# Mutating a minibinder against a Saccharopolyspora GAF domain-containing protein

The target is a GAF domain-containing protein from Saccharopolyspora, possibly just one domain of it. Its site is a largely helical, leucine-rich patch bordered by arginines and an acidic edge.

Target sequence: MAAVVDCSALLRAAAPEAASAGVVVVTGGEPDLRCCTDRRARQLDLVQFLLGSGPCVEAARGCTARANTTEIRTHWPDFALCARTLHVHSFLCAPLLLDDEVVATLDLYGDRSYAFDRIDEHRMAGLAGAATAALRRGAAPLAPPRRRRTLR

Starting binder, 75 residues: GPEELRRRKNEAWGAALPIIREKLAAYVEAQRRQGPDPEPSPPIIELFEQATDQLDRAHELFGQLREALRREAAQ

Computed backbone of the complex, before any changes:
């Protein structure tokens, strides 16, 4: 059974500005990293939930957080130390919604400041929608998935 | 099923989280003592790697557990 394989590939193709990216499901009491492009994305996502602080935690509360190094140091100083060690300088984290409930976060991390200036609200909504659709396909295998007969 | 998976994940996180949090706190304190905005020194990087290596192992275990329970439910 495939988990969220398409989500990782989607992230790499759709957000080339992100040096690292991940998707964390937040409905289960503990964060569940379902998709990441690399180890750094995993570290960044999970460290924020352990600290209880960071743009990914803000997104889990329903608020898109867009930040560069200066904003991270101001708003989330403990996380900023971790981000510095991981050489990440820009952040875009957004809630993924199902029926108006936050079910996950989409988290983008850049190697330079202002990496996500070209990701406007329309493009972000498209990325969020695609990630949400991918999560739905992999969330609950109640019956064997019927992927498509033509691609087999 | 899904309730059992969640319970087992919560138990494993509960055992691992205090240890990982303690190592992250040690890292944060050590980095702050270096003063404003210095590059982290190798010993400080090692503290961070100790914490995140444990986090990686916990996350990998949770993935394996989820997959095993899914295979069990599919039988």
């Amino acid at each position: 059974m495939a988990a969220v394989v398409d989500c990782s590939a989607l992230l790499r193709a759709a957000a080339p500005e992100a040096a690292s990216a991940g998707v964390v499901v937040v409905t289960g009491g503990e964060p569940d990293l379902r998709c990441c492009t690399d180890r750094r994305a995993r570290q960044l996502d999970l460290v924020q939930f352990l600290l209880g602080s960071g743009p990914c935690v803000e997104a889990a509360r329903g608020c898109t957080a867009r930040a560069n190094t200066t904003e991270i140091r101001t708003h989330w100083p403990d996380f900023a130390l971790c981000a510095r060690t991981l050489h990440v300088h820009s952040f875009l984290c957004a809630p993924l919604l199902l029926d108006d409930e936050v079910v996950a976060t989409l988290d983008l991390y850049g190697d330079r400041s202002y990496a996500f200036d070209r990701i406007d609200e329309h493009r972000m909504a498209g990325l969020a929608g695609a990630a949400t659709a991918a999560l739905r396909r992999g969330a609950a295998p109640l019956a064997p998935p019927r992927r498509r007969r033509t691609l087999r | 099923g899904p309730e059992e998976l969640r319970r087992r994940k919560n138990e494993a996180w509960g055992a691992a989280l205090p240890i990982i949090r303690e190592k992250l706190a040690a890292y944060v304190e050590a980095q702050r003592r270096q003063g404003p905005d210095p590059e982290p020194s190798p010993p400080i990087i090692e503290l961070f790697e100790q914490a995140t290596d444990q986090l990686d192992r916990a996350h990998e275990l949770f993935g394996q557990l989820r997959e095993a329970l899914r295979r069990e439910a599919a039988q």

The binder meets the site with two helices and their connecting loop. Structures and binding outcomes here all come from computation, with nothing measured. Each round mutates the working design, the best so far, and is judged against it.

## Round 1: D to R at position 53, R to I at position 70

Binder D53 forms a salt bridge with target R39, while R70, also on helix 2, grazes target M1 and A3. Predicted affinity falls, and both mutations are dropped. The binder shifts, I70 meets target P141, and R53 has no stable partner. Repulsion from target R39 may contribute.

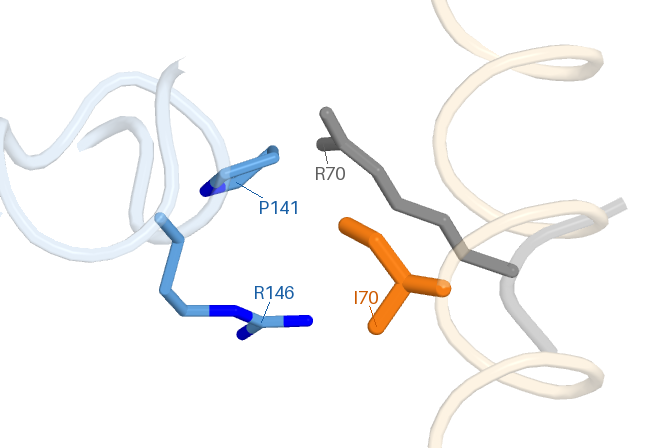
R to I at position 70 near target P141 and R146, old binder overlaid on the new pose (old side chain gray, new orange, target blue). The close-ups each come from a single predicted structure, whose polar contacts are dashed; some don't hold up in repeat predictions, and the text doesn't count them.

## Round 2: P to K at position 40, T to A at position 52

The binder's loop residue P40 brushes target R84 and T85; its T52, on helix 2, packs against and hydrogen-bonds to target Q43. The modelled interface deteriorates sharply, and no reliable placement emerges. Alanine cannot make that side-chain bond, though removing proline could also loosen the loop.

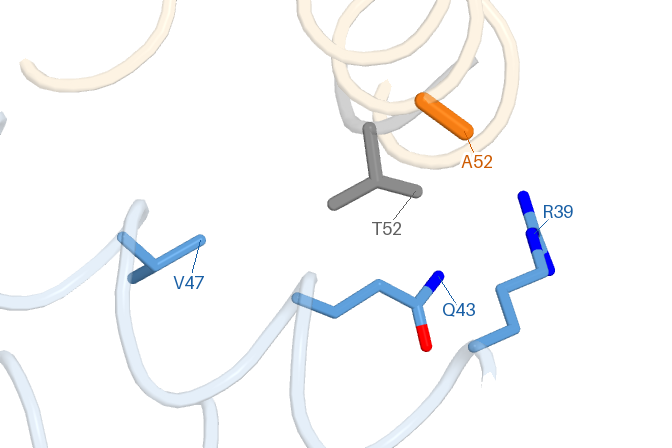
T to A at position 52, overlaid on the earlier pose, with target R39, Q43 and V47.

## Round 3: Y to R at position 27, F to Y at position 48

On binder helix 1, Y27 contacts target L81 and C82, hydrogen-bonding to T85 and the L81 backbone. Helix 2's F48 rests on target C82, T85 and L86. By the model, the variant is far less likely to bind. Its position is uncertain; added polarity plausibly suits this mostly nonpolar patch poorly.

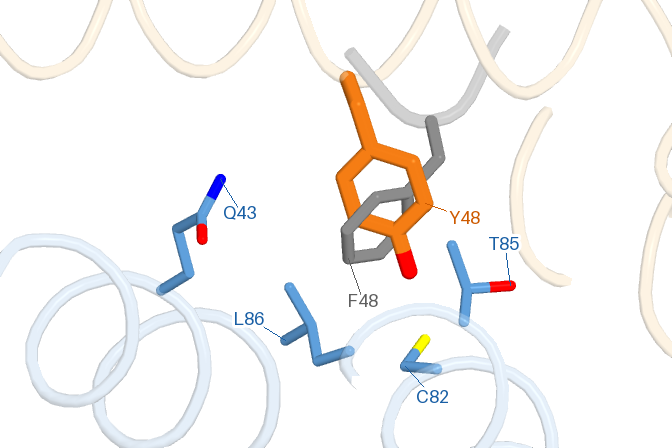
F to Y at position 48, overlaid on the earlier pose, with target Q43, C82, T85 and L86.

## Round 4: Y to F at position 27, F to L at position 48

The same binder aromatics cover target L81, C82, T85 and L86. Predicted affinity decreases, and the binder cannot be placed with confidence. Both replacements are hydrophobic, so the tyrosine hydroxyl, the ring at 48, or both may matter.

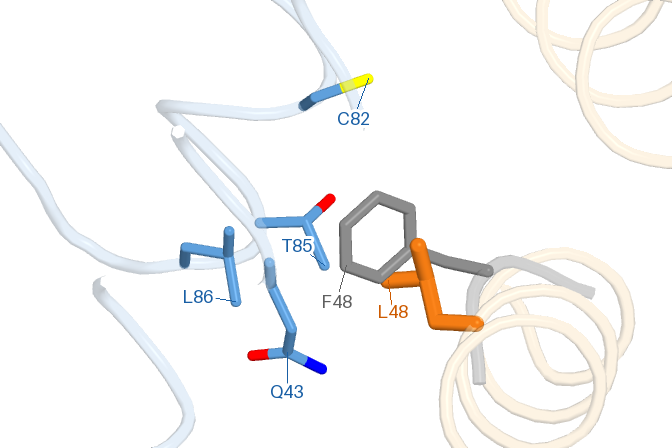
F to L at position 48, overlaid on the earlier pose, with target Q43, C82, T85 and L86.

## Round 5: L to Q at position 55, R to H at position 70

Binder L55 lies against target L46 and L50, while binder R70 skims target M1 and A3. The modelled interface deteriorates, leaving no dependable pose. A polar amide facing two leucines is a likely cost, though neither mutation is tested alone.

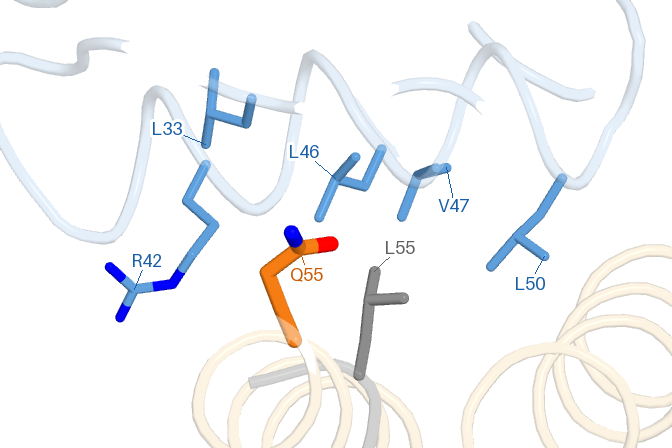
L to Q at position 55, overlaid on the earlier pose, with target residues including L46 and L50.

## Round 6: P to V at position 38, H to M at position 59

Binder P38, in the loop, makes a backbone hydrogen bond to target R84. Helix 2's H59 touches target L33, R42 and L46. Predicted affinity rises, and both mutations enter the working design. In a shifted pose, V38 only grazes target R84, and M59 contacts target R42 and L46. Flexible, nonpolar methionine may fit better, but valine could contribute.

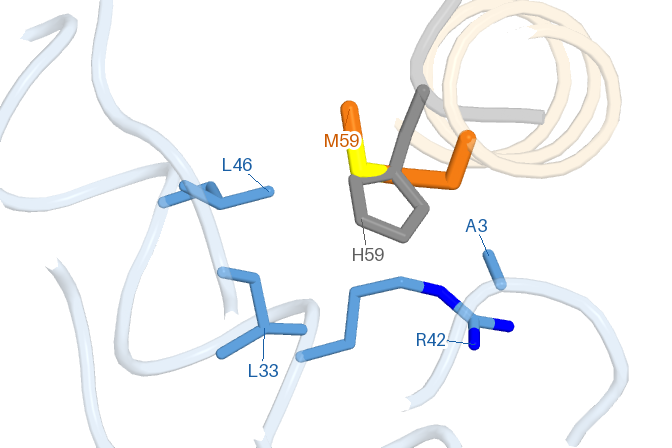
H to M at position 59, with target A3, L33, R42 and L46.

## Round 7: L to Y at position 17, E to Q at position 39

Binder L17 now just reaches target L50, and binder E39 forms a salt bridge with target R84. Predicted affinity holds about level, so neither mutation is kept. Y17 packs against target L50, Q39 loses the bridge, and binder V38 gains a backbone bond to target R84. Gains and losses may cancel.

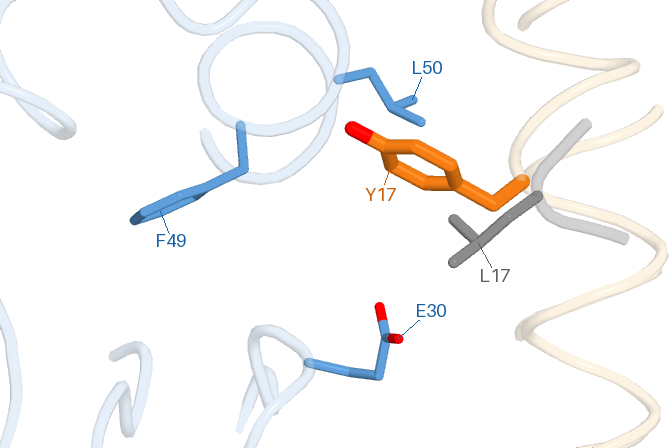
L to Y at position 17, with target E30, F49 and L50.

## Round 8: R to L at position 21, P to L at position 36

Helix 1's R21 lightly touches target L50, as the binder loop's P36 does target L81 and R84. Predicted affinity falls steeply, with no trustworthy pose. Such faint contacts do not explain the loss.

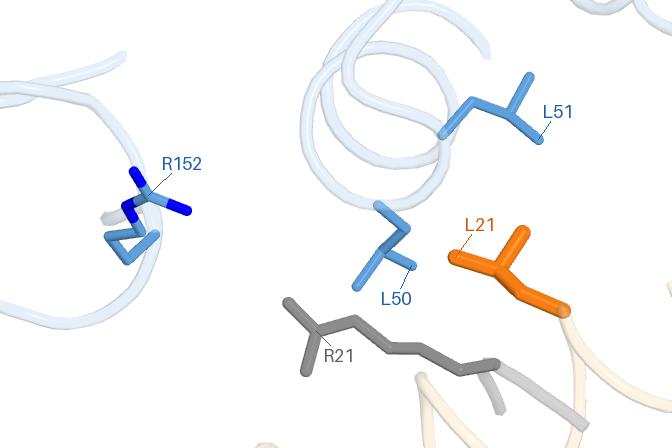
R to L at position 21, overlaid on the earlier pose, with target L50, L51 and R152.

## Round 9: F to R at position 62

Binder F62, on helix 2, has no consistent target partner. The modelled interface improves, and the mutation is carried forward. R62 forms a salt bridge with target D32, which probably outweighs the lost contact between binder I20 and target L50.

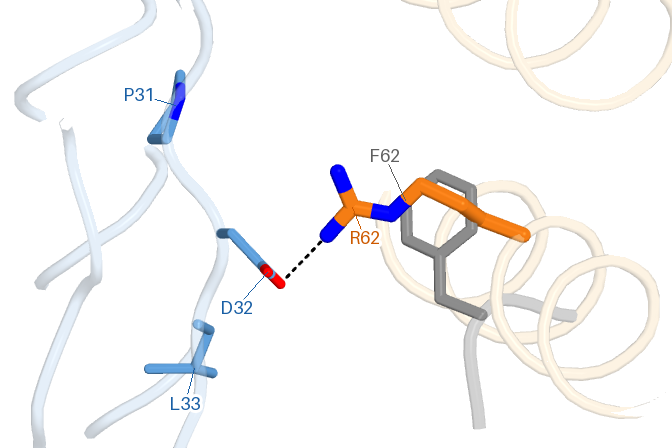
F to R at position 62, with target P31, D32 and L33.

## Round 10: M to E at position 59, R to F at position 62

Binder M59 leans on target L46, and binder R62 pairs with target D32. This variant is less likely to bind, by the model. E59 touches target R42 without a salt bridge, and F62 merely rests against target D32. Losing the charge pair probably hurts, consistent with round 9; glutamate's share is unclear.

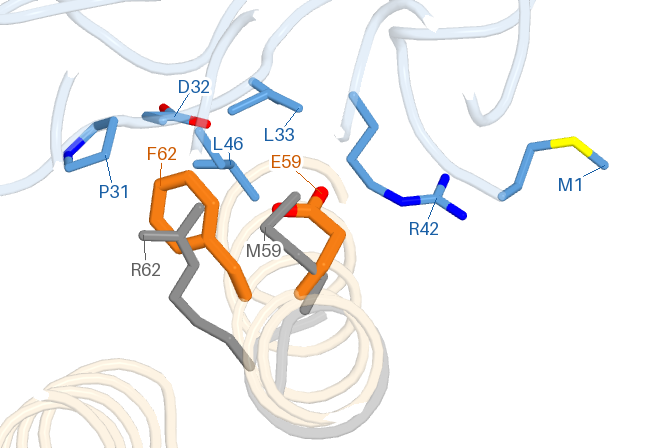
M to E at position 59 and R to F at position 62, with target residues including D32, R42 and L46.

## Round 11: L to I at position 24, E to D at position 39

Helix 1's L24 sits on target V47 and L50, while binder E39 bridges to target R84. Predicted affinity increases greatly, and the working design takes both mutations.

The binder repositions, with I24 on target L51 and D78 and D39 keeping the bridge. Binder K9 now pairs with target E30, and binder W13 gains target P31 and F49, although binder R21 and Y27 lose hydrogen bonds to the target backbone. The branched isoleucine, the shorter acid, or both may favor this new seating of helix 1.

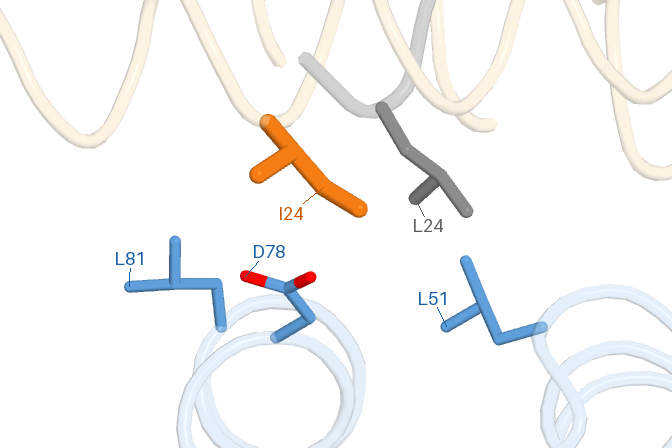
L to I at position 24, old binder overlaid on the new pose, with target L51, D78 and L81.

## Round 12: N to T at position 10, D to E at position 37

Binder N10 grazes target E30. The binder loop's D37 pairs with target R73 and bonds through its backbone to target R84. The modelled interface deteriorates badly. T10 has no stable contact, E37 keeps only the backbone bond, and binder K9 and W13 lose contacts. The longer acid may be misaligned for target R73.

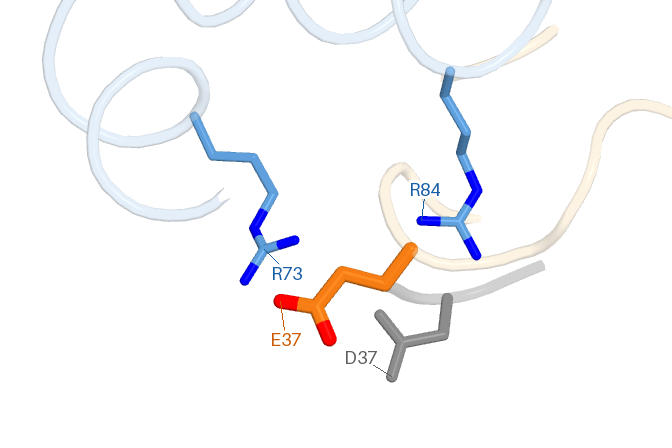
D to E at position 37, with target R73 and R84.

## Round 13: V to A at position 38, E to R at position 49

Binder V38 bonds through its backbone to target R84, and helix 2's E49 pairs with target R39. A large fall in predicted affinity follows. A38 keeps its bond, but R49 finds no partner and the pose moves. Placing a positive charge near target R39 is a plausible cause.

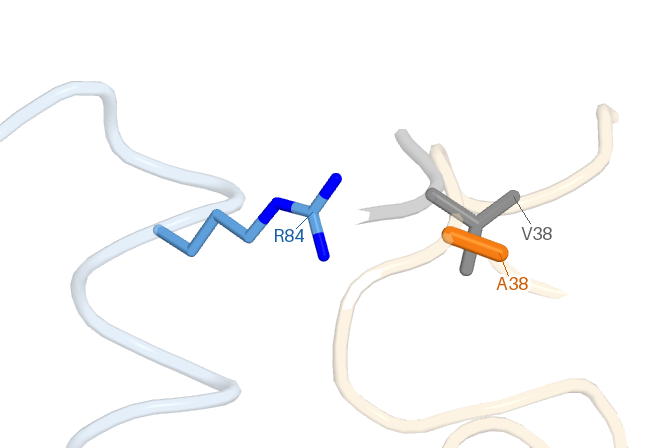
V to A at position 38, with target R84.

## Round 14: R to P at position 66, R to T at position 70

Binder R66 bridges to target D32 and lies against the like-charged target R34; binder R70 has no lasting contact. By the model, binding becomes much less likely. Neither new residue engages the target, and the binder shifts. Proline removes a salt bridge and may also distort helix 2.

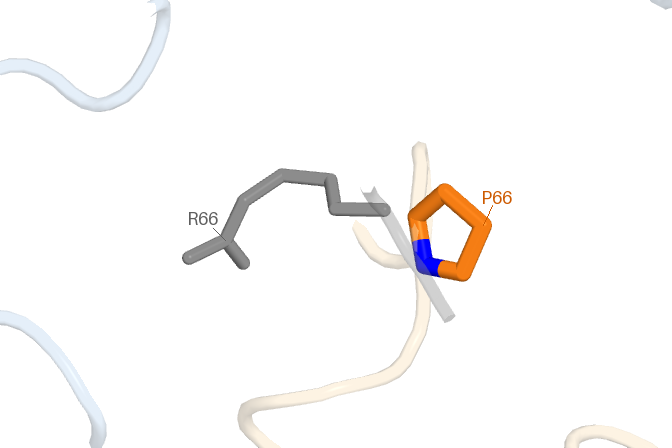
R to P at position 66, old binder overlaid on the new pose, with no target residue near enough to draw.

## Round 15: D to E at position 56, Q to R at position 64

On binder helix 2, D56 pairs with target R39 and R42, while Q64 has no regular partner. Predicted affinity decreases. E56 keeps both bridges and R64 stays free, yet binder K9 and W13 lose contacts. The extra methylene might disturb the fit, but local contacts give no clear explanation.

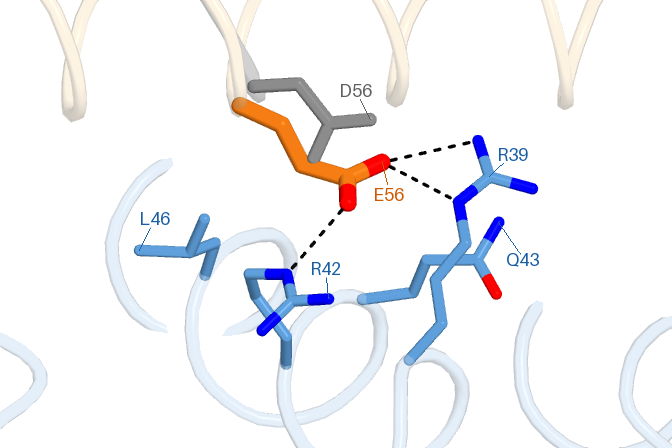
D to E at position 56, with target R39, R42, Q43 and L46.

## Round 16: N to H at position 10

Binder N10, on helix 1, makes only glancing contact with target E30. Predicted affinity falls sharply. H10 touches it just as lightly, but the pose shifts, parting binder K9 from target E30 and binder W13 from target F49 and L50. The bulkier ring may unsettle these neighbors; its own contacts do not show why.

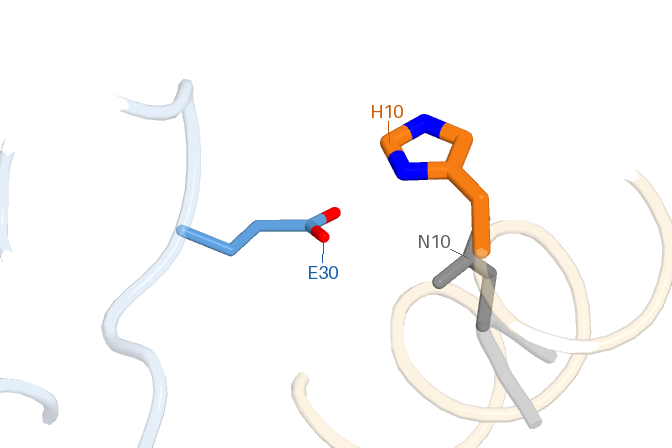
N to H at position 10, old binder overlaid on the new pose, with target E30.

## Round 17: R to E at position 66

Binder R66 contacts both the acidic D32 and the basic R34 of the target. The modelled interface deteriorates. E66 holds on to neither, and the binder moves, breaking its K9 bridge. Attraction to target D32 seems to outweigh the cost of an arginine beside R34.

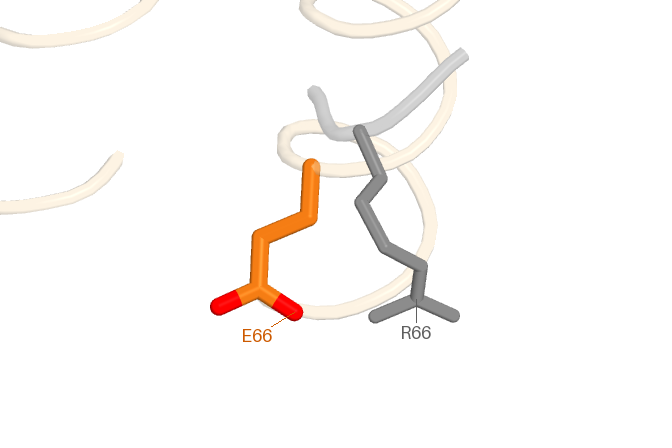
R to E at position 66, old binder overlaid on the new pose, with no target residue near enough to draw.

## Round 18: E to L at position 49, R to L at position 62

Binder E49 pairs with target R39, and binder R62 now bridges to target E30 and D32. Predicted affinity decreases greatly. In an altered pose, L49 meets target C82, T85 and L86, while L62 has no stable partner. The new packing apparently cannot replace the lost charge pairs.

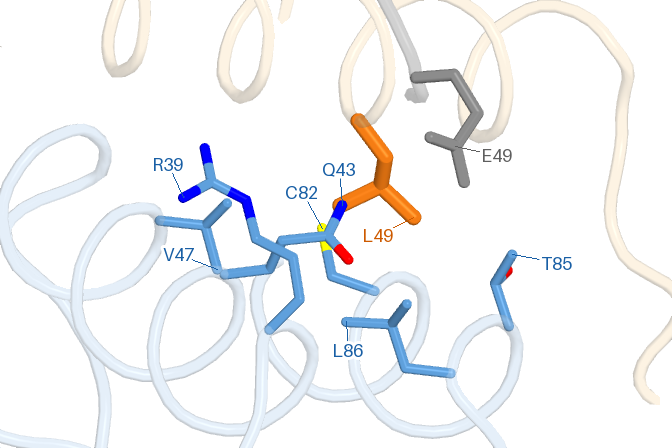
E to L at position 49, with target residues including R39, C82, T85 and L86.

## The final design and what the target wants

The best design comes from round 11 and carries I24, V38, D39, M59 and R62. Its interface is confidently modelled, and its predicted affinity is far above that of the start.

Final sequence: GPEELRRRKNEAWGAALPIIREKIAAYVEAQRRQGPDVDPSPPIIELFEQATDQLDRAMELRGQLREALRREAAQ

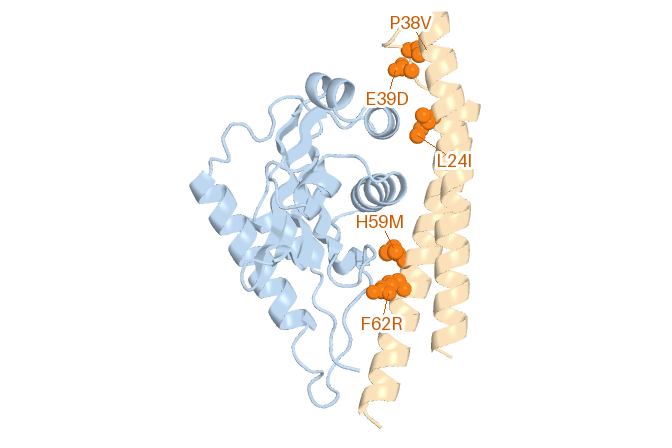
The final complex, target pale blue and binder pale orange, with mutated side chains as orange spheres.

The predictions favor a hydrophobic center. Binder W13, I20, I24, L55 and M59 cover the patch around target L46, L50 and L51. The binder aromatics Y27 and F48 cover target L81, C82, T85 and L86, and binder T52 offers a hydrogen bond to target Q43.

Around that center, they favor complementary charges: acids at binder 49, 53 and 56 for target R39 and R42, aspartates at 37 and 39 for target R73 and R84, and basic residues at 9, 62 and 66 for target E30 and D32.

They disfavor reversing those charges, adding polarity to the center, lengthening the acids at 37 and 56, proline at 66 and histidine at 10. Most mutations come in pairs, so the firmest preferences are those tested alone: arginine over phenylalanine at 62, arginine over glutamate at 66, and asparagine over histidine at 10.